Target, a DUF1496 domain-containing protein from Dickeya: MKIRAMVWWILILFPAVTWADYRECNIANGQVISCGPWFQGSAPILQNGEYRKCTIANGRVTFCATWYQGSTVVLKEGAYRECNIANGRVTFCGKWYQGKAVVNTLN
Starting binder, an antibody Fv with heavy chain (HC) and light chain (LC): VH: QVQLVQSGAEVKKPGASVKVSCKASGYTISRYALSWVRQAPGQGLEWMGWILQLVDDTSYNQKLQGRVTMTTDTSTSTAYMELRSLRSDDTAVYYCARGQPLLPNLLVYWGQGTLVTVSS VL: DIVMTQSPDSLAVSLGERATINCKSSQSLLGSGSGINFLTWYQQKPGQPPKLLIYWASKRQSGVPDRFSGSGSGTDFTLTISSLQAEDVAVYYCQSFHEGPITFGQGTKLEIK

In silico complex, binder last:
Amino acid sequence: MKIRAMVWWILILFPAVTWADYRECNIANGQVISCGPWFQGSAPILQNGEYRKCTIANGRVTFCATWYQGSTVVLKEGAYRECNIANGRVTFCGKWYQGKAVVNTLN
Amino acid sequence: QVQLVQSGAEVKKPGASVKVSCKASGYTISRYALSWVRQAPGQGLEWMGWILQLVDDTSYNQKLQGRVTMTTDTSTSTAYMELRSLRSDDTAVYYCARGQPLLPNLLVYWGQGTLVTVSS
Amino acid sequence: DIVMTQSPDSLAVSLGERATINCKSSQSLLGSGSGINFLTWYQQKPGQPPKLLIYWASKRQSGVPDRFSGSGSGTDFTLTISSLQAEDVAVYYCQSFHEGPITFGQGTKLEIK
């Protein structure tokens, strides 16, 4: 009885993690067609509405730097596109993307 | 398991607005694209738009001429589609439908549909 | 926007016979570099919402019977039901999603002859 009540509280201590699982994925016609294992490395990641260069270990963000400047692959209107980022914000997006990208798989 | 339950049928006059609700269970509503699709009686499917709250991506079918607004309320796990300035040709069954993870156009889970009738 | 045109508008097929439904897109749905055709098929039985059948032109969704198959490439696509069953009475829709909004074909009504 007491142990089962503690298991109930232990289940609360393991809430569904809202963190994303980042993987390198192949994208064709703006759509993900396959994904690899958990990503290891650095990539531009959307954090609180702004793109930052973040370090990722085992698919999870561990550290994010300041605002990202450059190009990255962005999900917009249901399709992945290569977009220019200035001061962490999207300024222009091109056509539907073809290639590899770091993707939040929501696993 | 994923379930989408919509609000009941509505009868409206031309010029009015309608707001259809779609209550989601079995998943986190903000993490997956939710489409709205309508079907006039005896007619085909028309995609109205989608909302993916996780990345603030909302896209509407231009043929609706800015008359549609889609929102989500994560605290109640409910999505809303509002269609304004109703016309008689807006009479249809309105569906909410959830896309697959990463493949948002693959509409796997559907609500039961909501009949909206617009008549003078 | 891509226009999706289905043929025929309706057909009647005897139980156990082959049913063939065609879908033509106004632009190629073949993804360069991938070899994937971004064409999807749905089934809608009377009084029900649509059900996903086939994606990427030829891949069956989980739970879809083997008698359903998809084929084609570029702009011309086919849904085939190899041995029609009574429960297959429905309207069938193709869908594209390519550099623009999601678009559906007008539908093909399938009945038992």

Residues are numbered sequentially along each chain shown. The structures and the binding outcomes below are computed, not measured, so experiments could disagree.

The site combines target strands and loops. At the start, HC W50, D57 and S59, all in CDR-H2, lie over target K76, E77 and G78. HC L102, in CDR-H3, rests against target V32 and T105. LC I36 and F38, in CDR-L1, cover the target stretch from A28 to I33, with LC W56 also on I33. In CDR-L3, LC F97 and E99 meet target W96, while LC H98 hydrogen-bonds to target N29. The surface is mixed: greasy patches beside charged and polar residues.

## Candidate 1: HC L54->Y

How's binding affected by HC L54->Y, a CDR-H2 replacement in the starting design? Positively, by the model's prediction, and this candidate becomes the baseline. L54 only brushes target N104 and L106. Y54 makes fuller contact with L75 and L106, and neighboring HC V55 now meets L75 too. The likely reason is that the larger aromatic ring covers more of this hydrophobic patch.

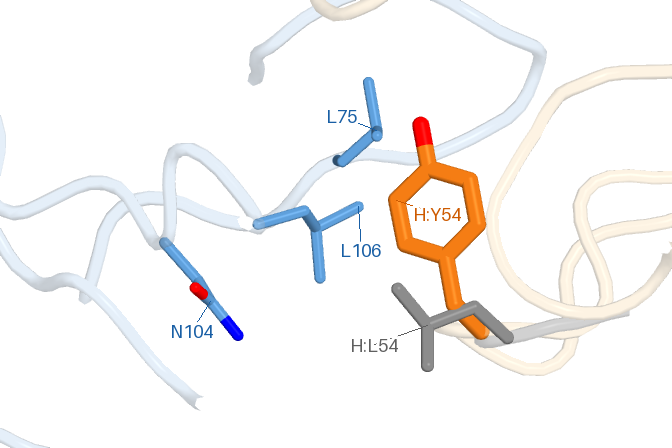
HC L54->Y in close-up, old side chain gray and new one orange, with target L75, N104 and L106 in blue. Here and below, any dashes link polar atoms that lie close in one sampled model; the description keeps to bonds found in a majority of the models.

## Candidate 2: LC H98->Y

Relative to the baseline, would LC H98->Y, in CDR-L3, be expected to raise or lower binding to the target? Neither; it is predicted to leave binding about unchanged, so the baseline stays. Both H98 and Y98 hydrogen-bond to target N29 and rest against it. Tyrosine seems able to replace histidine here because it too is aromatic and can hydrogen-bond. A few contacts elsewhere disappear, including HC D57 against target E77, without a clear predicted cost.

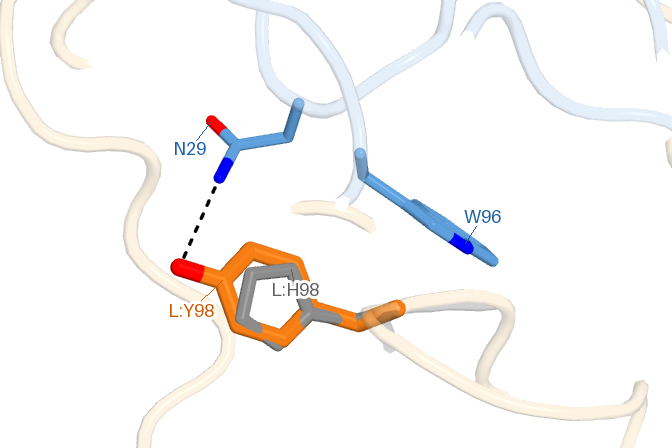
LC H98->Y in close-up, with target N29 and W96.

## Candidate 3: HC L102->S/LC G100->F

Could you give me your best estimate of whether HC L102->S/LC G100->F strengthens, weakens or preserves binding to the target? Weakens, by this prediction, and by a large margin; the baseline stays. L102, in CDR-H3, sits against target V32 and T105, while G100, in CDR-L3, just grazes W96. The model finds no reliable placement for the changed binder, so there are no new contacts to read. Swapping a greasy leucine for small, polar serine may contribute, but the two replacements aren't separated.

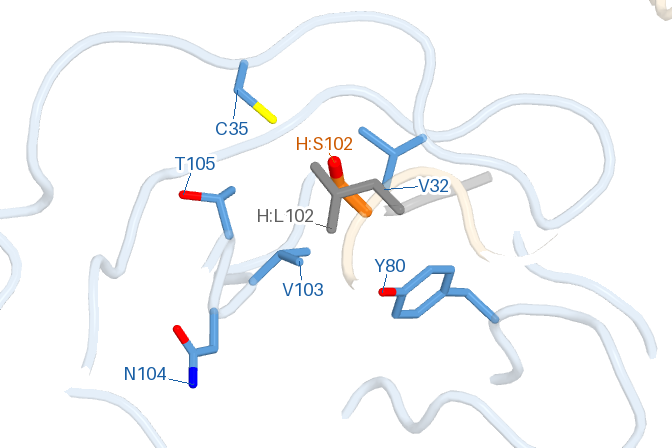
HC L102->S in close-up, with target V32, C35, Y80, V103, N104 and T105.

## Candidate 4: HC W50->K/HC L102->M/LC F97->T/LC E99->F

If the binder carried HC W50->K/HC L102->M/LC F97->T/LC E99->F, would its binding to the target get stronger? No, it is predicted to weaken instead, and severely; the baseline stays. In the baseline, W50 covers target E77 and G78, L102 meets V32 and T105, F97 touches Q31, G78 and W96, and E99 lies on W96. Again the model can't place the binder dependably. Two large aromatics are lost, which plausibly hurts, but no single replacement can be blamed.

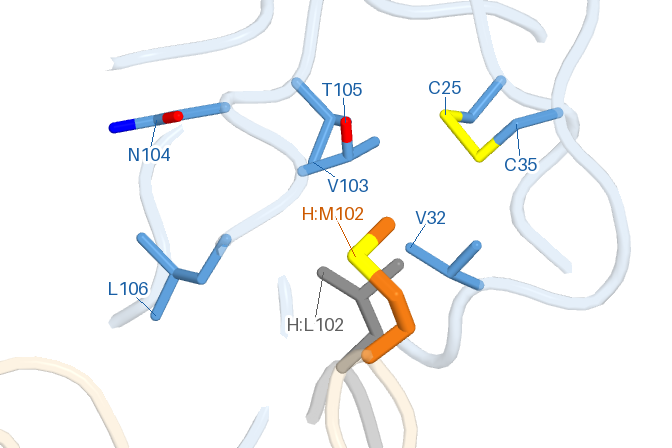
HC L102->M in close-up, with target C25, V32, C35, V103, N104, T105 and L106.

## Candidate 5: HC N105->S/LC F38->W

How's binding affected by HC N105->S/LC F38->W? Negatively, and the predicted loss is large, so the baseline stays. N105, in CDR-H3, makes only a light touch on target Q31. F38, in CDR-L1, lies across A28, N29, Q31 and I33. No trustworthy pose emerges for the candidate. Tryptophan is bulkier than phenylalanine and may not fit the same space, though the pairing leaves that open.

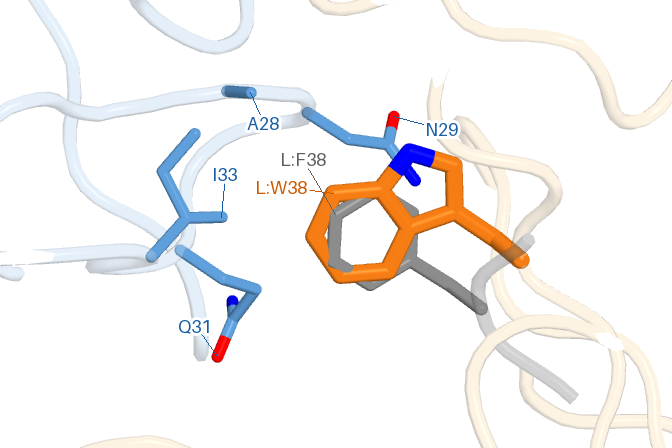
LC F38->W in close-up, with target A28, N29, Q31 and I33.

## Candidate 6: HC L52->N/HC Y54->L

Relative to the baseline, would HC L52->N/HC Y54->L, both in CDR-H2, be expected to raise or lower binding to the target? Neither; predicted binding stays about the same, and so does the baseline. L52 rests on target L75, but N52 scarcely reaches it. Y54 meets L75 and L106, whereas L54 only skims L46 and N107. The contacts thin out without a matching predicted loss, and they don't explain why.

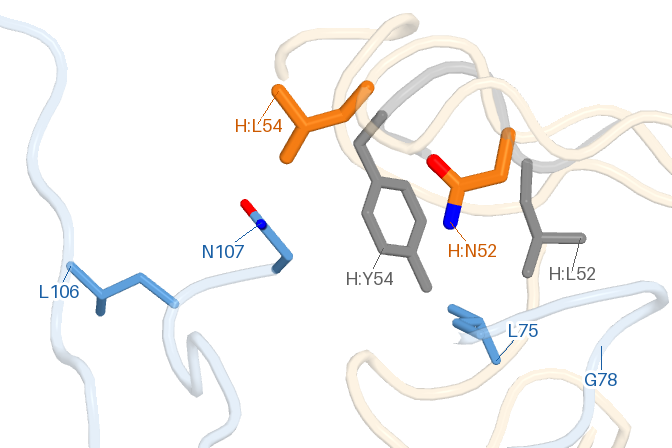
HC Y54->L and HC L52->N in close-up, with target L75, G78, L106 and N107.

## Candidate 7: LC F97->S/LC G100->L

Could you give me your best estimate of whether LC F97->S/LC G100->L, both in CDR-L3, strengthens, weakens or preserves binding to the target? Weakens, the model predicts, by a wide margin; the baseline stays. F97 touches target Q31, G78 and W96, and G100 sits lightly by W96. The candidate's pose is too uncertain to interpret. Serine is far too small to cover what phenylalanine covers, a plausible part of the loss, but G100->L may matter as well.

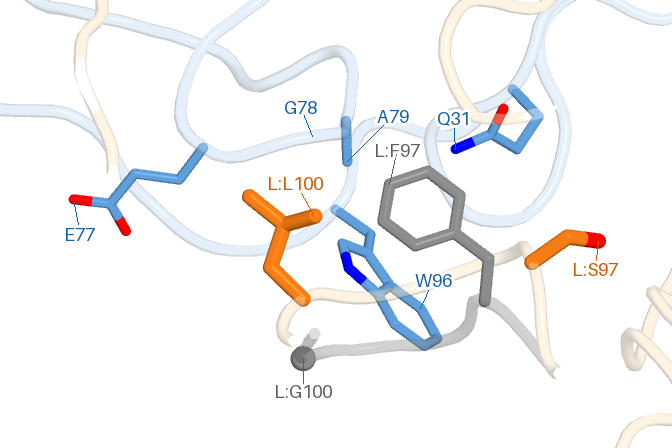
LC F97->S and LC G100->L in close-up, with target Q31, E77, G78, A79 and W96.

## Candidate 8: HC L52->Y/HC D56->N/HC P104->D/LC F97->I

If the binder carried HC L52->Y/HC D56->N/HC P104->D/LC F97->I, would its binding to the target get stronger? No, the prediction is that it would weaken; the baseline stays. Y52 keeps L52's contact with target L75, and position 56 has no steady contact either way. P104 grazes G78, while D104 grazes L75. I97 keeps Q31 and W96 but loses G78. HC Y54 also loses L75 and L106, and LC H98 its hydrogen bond to N29. These losses plausibly outweigh new contacts from HC Y32 and W50, but can't be assigned to one replacement.

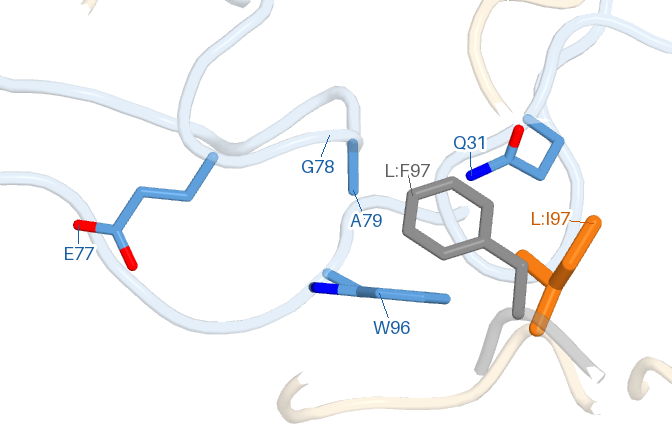
LC F97->I in close-up, with target Q31, E77, G78, A79 and W96.

## Candidate 9: HC L52->N/HC Y54->S

How's binding affected by HC L52->N/HC Y54->S? It isn't, really: the prediction is about level, and the baseline stays. N52 has no steady contact where L52 meets target L75, and S54 only glances at N107 where Y54 meets L75 and L106. Elsewhere, HC Y32 now rests on N107, and HC L102 forms a backbone-to-backbone hydrogen bond with it. Those gains may offset the losses.

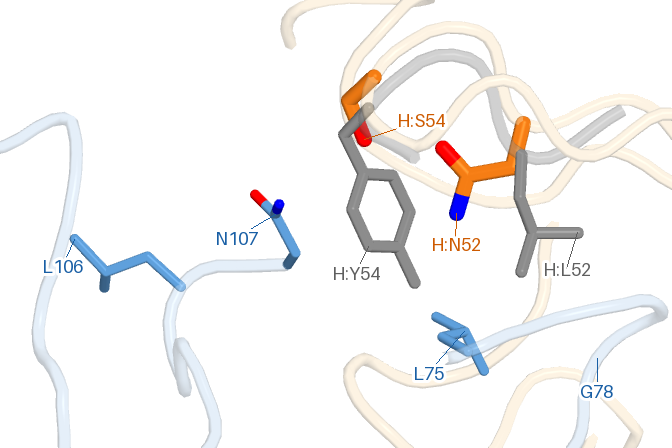
HC Y54->S and HC L52->N in close-up, with target L75, G78, L106 and N107.

## Candidate 10: HC P101->L/LC H98->Y

Relative to the baseline, would HC P101->L/LC H98->Y be expected to raise or lower binding to the target? Raise it, the model predicts, and this pair becomes the baseline. P101, in CDR-H3, has no steady contact; L101 rests against target N107. Y98 stays against N29, without H98's hydrogen bond. Since LC H98->Y alone leaves this same baseline about level, P101->L probably supplies most of the gain, perhaps by adding a larger greasy side chain at the edge.

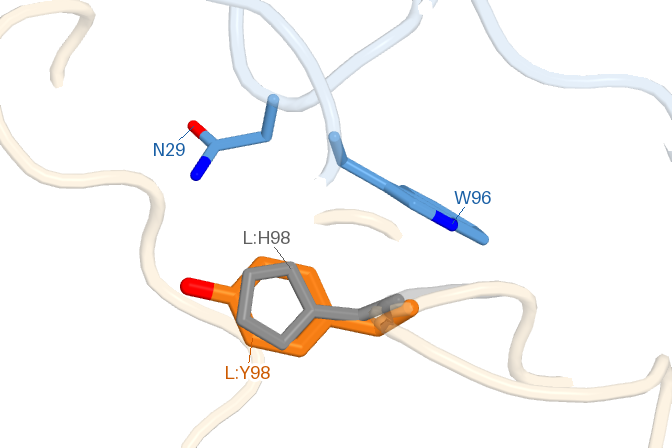
LC H98->Y in close-up, with target N29 and W96.

## Candidate 11: LC F38->M/LC E99->Y

Could you give me your best estimate of whether LC F38->M/LC E99->Y strengthens, weakens or preserves binding to the target? Weakens, by a large predicted margin; the baseline stays. F38 covers target A28, N29 and Q31, and E99 lies on W96. The model can't settle the candidate's position, so nothing shows what M38 or Y99 would touch. E99->Y removes a negative charge, which may matter, but the two effects remain entangled.

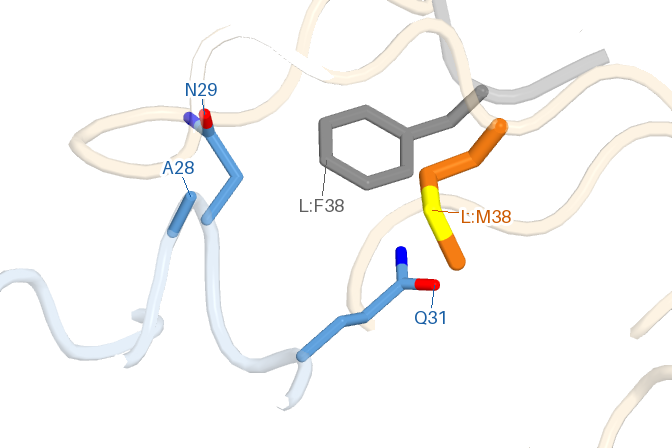
LC F38->M in close-up, the variant laid onto the earlier design's pose, with target A28, N29 and Q31.

## Candidate 12: HC I29->F/HC R31->Y/HC V55->Y/HC L103->R

If the binder carried HC I29->F/HC R31->Y/HC V55->Y/HC L103->R, would its binding to the target get stronger? Yes, it is predicted to get stronger, and it becomes the baseline. Position 29 has no steady contact before or after. R31 gives up hydrogen bonds to the backbone of target N104 and L106, while Y31 rests on L106. Y55 adds L46 to V55's contact with L75, and R103 gains a hydrogen bond to the backbone of V32. HC Y54 now hydrogen-bonds to the backbone of L46. Broader aromatic cover probably helps, but the four shares are unknown.

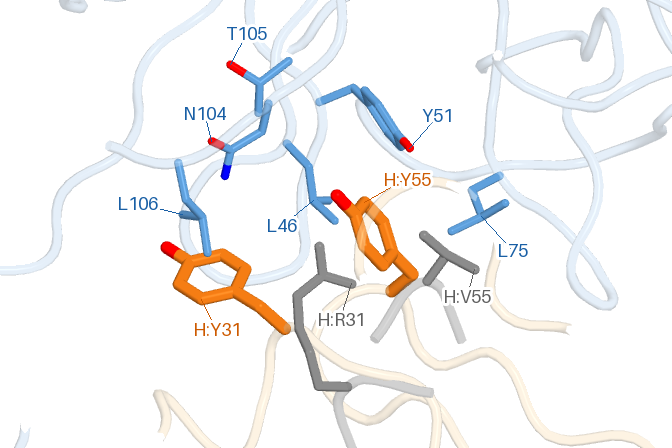
HC R31->Y and HC V55->Y in close-up, with target L46, Y51, L75, N104, T105 and L106.

## Candidate 13: HC Q53->K

How's binding affected by HC Q53->K, in CDR-H2? It isn't, really; predicted binding is about the same, and the baseline stays. Neither Q53 nor K53 makes steady contact with the target, which probably explains why adding a positive charge here changes so little.

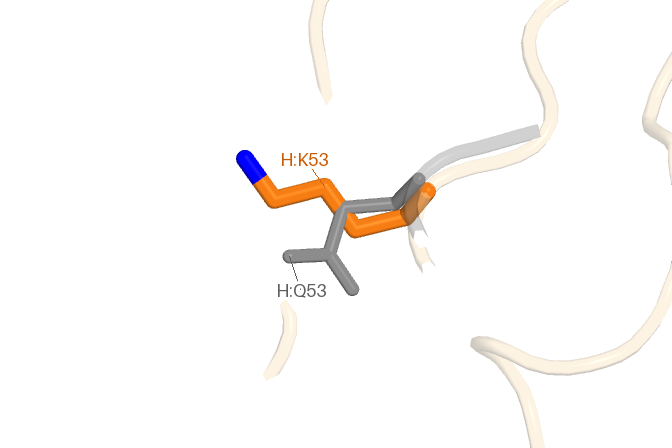
HC Q53->K in close-up, with no target residue close enough to be drawn.

## Candidate 14: HC L52->N/HC D57->W

Relative to the baseline, would HC L52->N/HC D57->W be expected to raise or lower binding to the target? Raise it, by the model's prediction, and this pair becomes the baseline. N52 scarcely touches target L75, where L52 rests firmly. D57 meets K76 and hydrogen-bonds to the backbone of E77 and G78. W57 instead hydrogen-bonds to the backbone of L75 and covers K76, E77 and G78. Tryptophan's larger surface is the likelier source of the gain, although the pair isn't split.

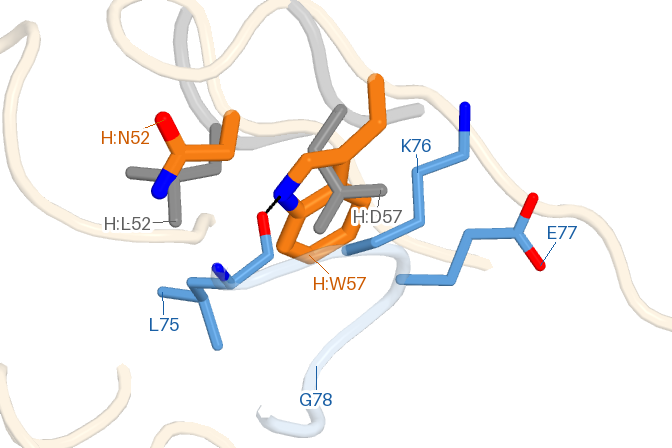
HC D57->W and HC L52->N in close-up, with target L75, K76, E77 and G78.

## Candidate 15: LC F38->T

Could you give me your best estimate of whether LC F38->T strengthens, weakens or preserves binding to the target? Weakens, the model predicts, and the baseline stays. F38 covers target A28, N29 and Q31; T38 only lightly touches N29 and Q31. New contacts arise nearby, including a hydrogen bond from HC N105 to Q31, but don't make up the difference. With one replacement, the loss belongs to position 38, probably because threonine is too small to cover this patch.

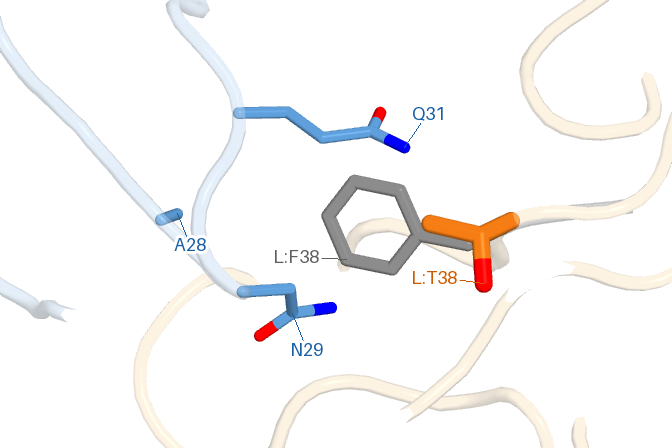
LC F38->T in close-up, with target A28, N29 and Q31.

## Candidate 16: HC Y31->N/LC G31->P

If the binder carried HC Y31->N/LC G31->P, would its binding to the target get stronger? No, it is predicted to weaken instead, and the baseline stays. N31 still rests on target L106, as Y31 does, and LC position 31 brushes N29 before and after. LC F38 even adds I33. The listed contacts don't explain the loss, and the pairing hides which replacement causes it.

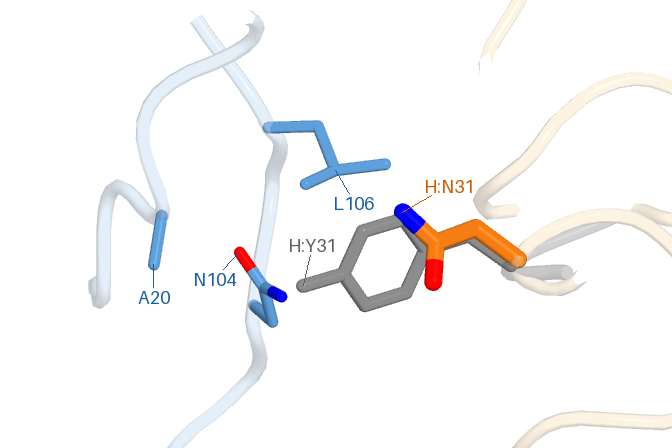
HC Y31->N in close-up, with target A20, N104 and L106.

## What this target wants

The best design overall is candidate 14, predicted to bind far better than the start: VH: QVQLVQSGAEVKKPGASVKVSCKASGYTFSYYALSWVRQAPGQGLEWMGWINQYYDWTSYNQKLQGRVTMTTDTSTSTAYMELRSLRSDDTAVYYCARGQLLRPNLLVYWGQGTLVTVSS VL: DIVMTQSPDSLAVSLGERATINCKSSQSLLGSGSGINFLTWYQQKPGQPPKLLIYWASKRQSGVPDRFSGSGSGTDFTLTISSLQAEDVAVYYCQSFYEGPITFGQGTKLEIK

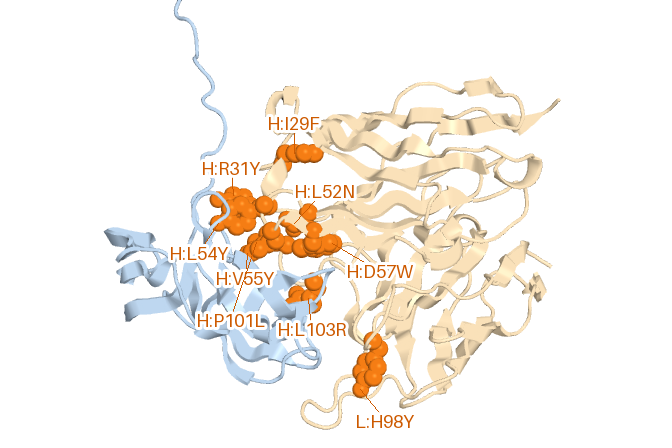
The whole final complex, target pale blue and binder pale orange, with side chains that differ from the start as orange spheres.

Along target K76 to G78, the predictions favor broad aromatics: HC W50 and W57. Near L46, L75 and L106, they favor tyrosines at HC 31 and 55, though both arrive in a group. HC 54 is more forgiving: tyrosine improves the starting design, yet leucine or serine there, alongside L52->N, costs little. HC 52 needs no large greasy side chain.

In CDR-H3, the predictions favor leucine at HC 101 and L102 against V32 and T105. R103 may help through the backbone of V32.

On the light chain, F38 is the clearest position to keep. Threonine alone weakens predicted binding, and tryptophan and methionine appear only in failing combinations. F97, E99 and G100 also look best left alone, but every change there comes with others, so that advice is tentative. LC 98 accepts histidine or tyrosine beside N29.

What to avoid, then, is shrinking the side chains that cover the target, or disturbing several central positions at once.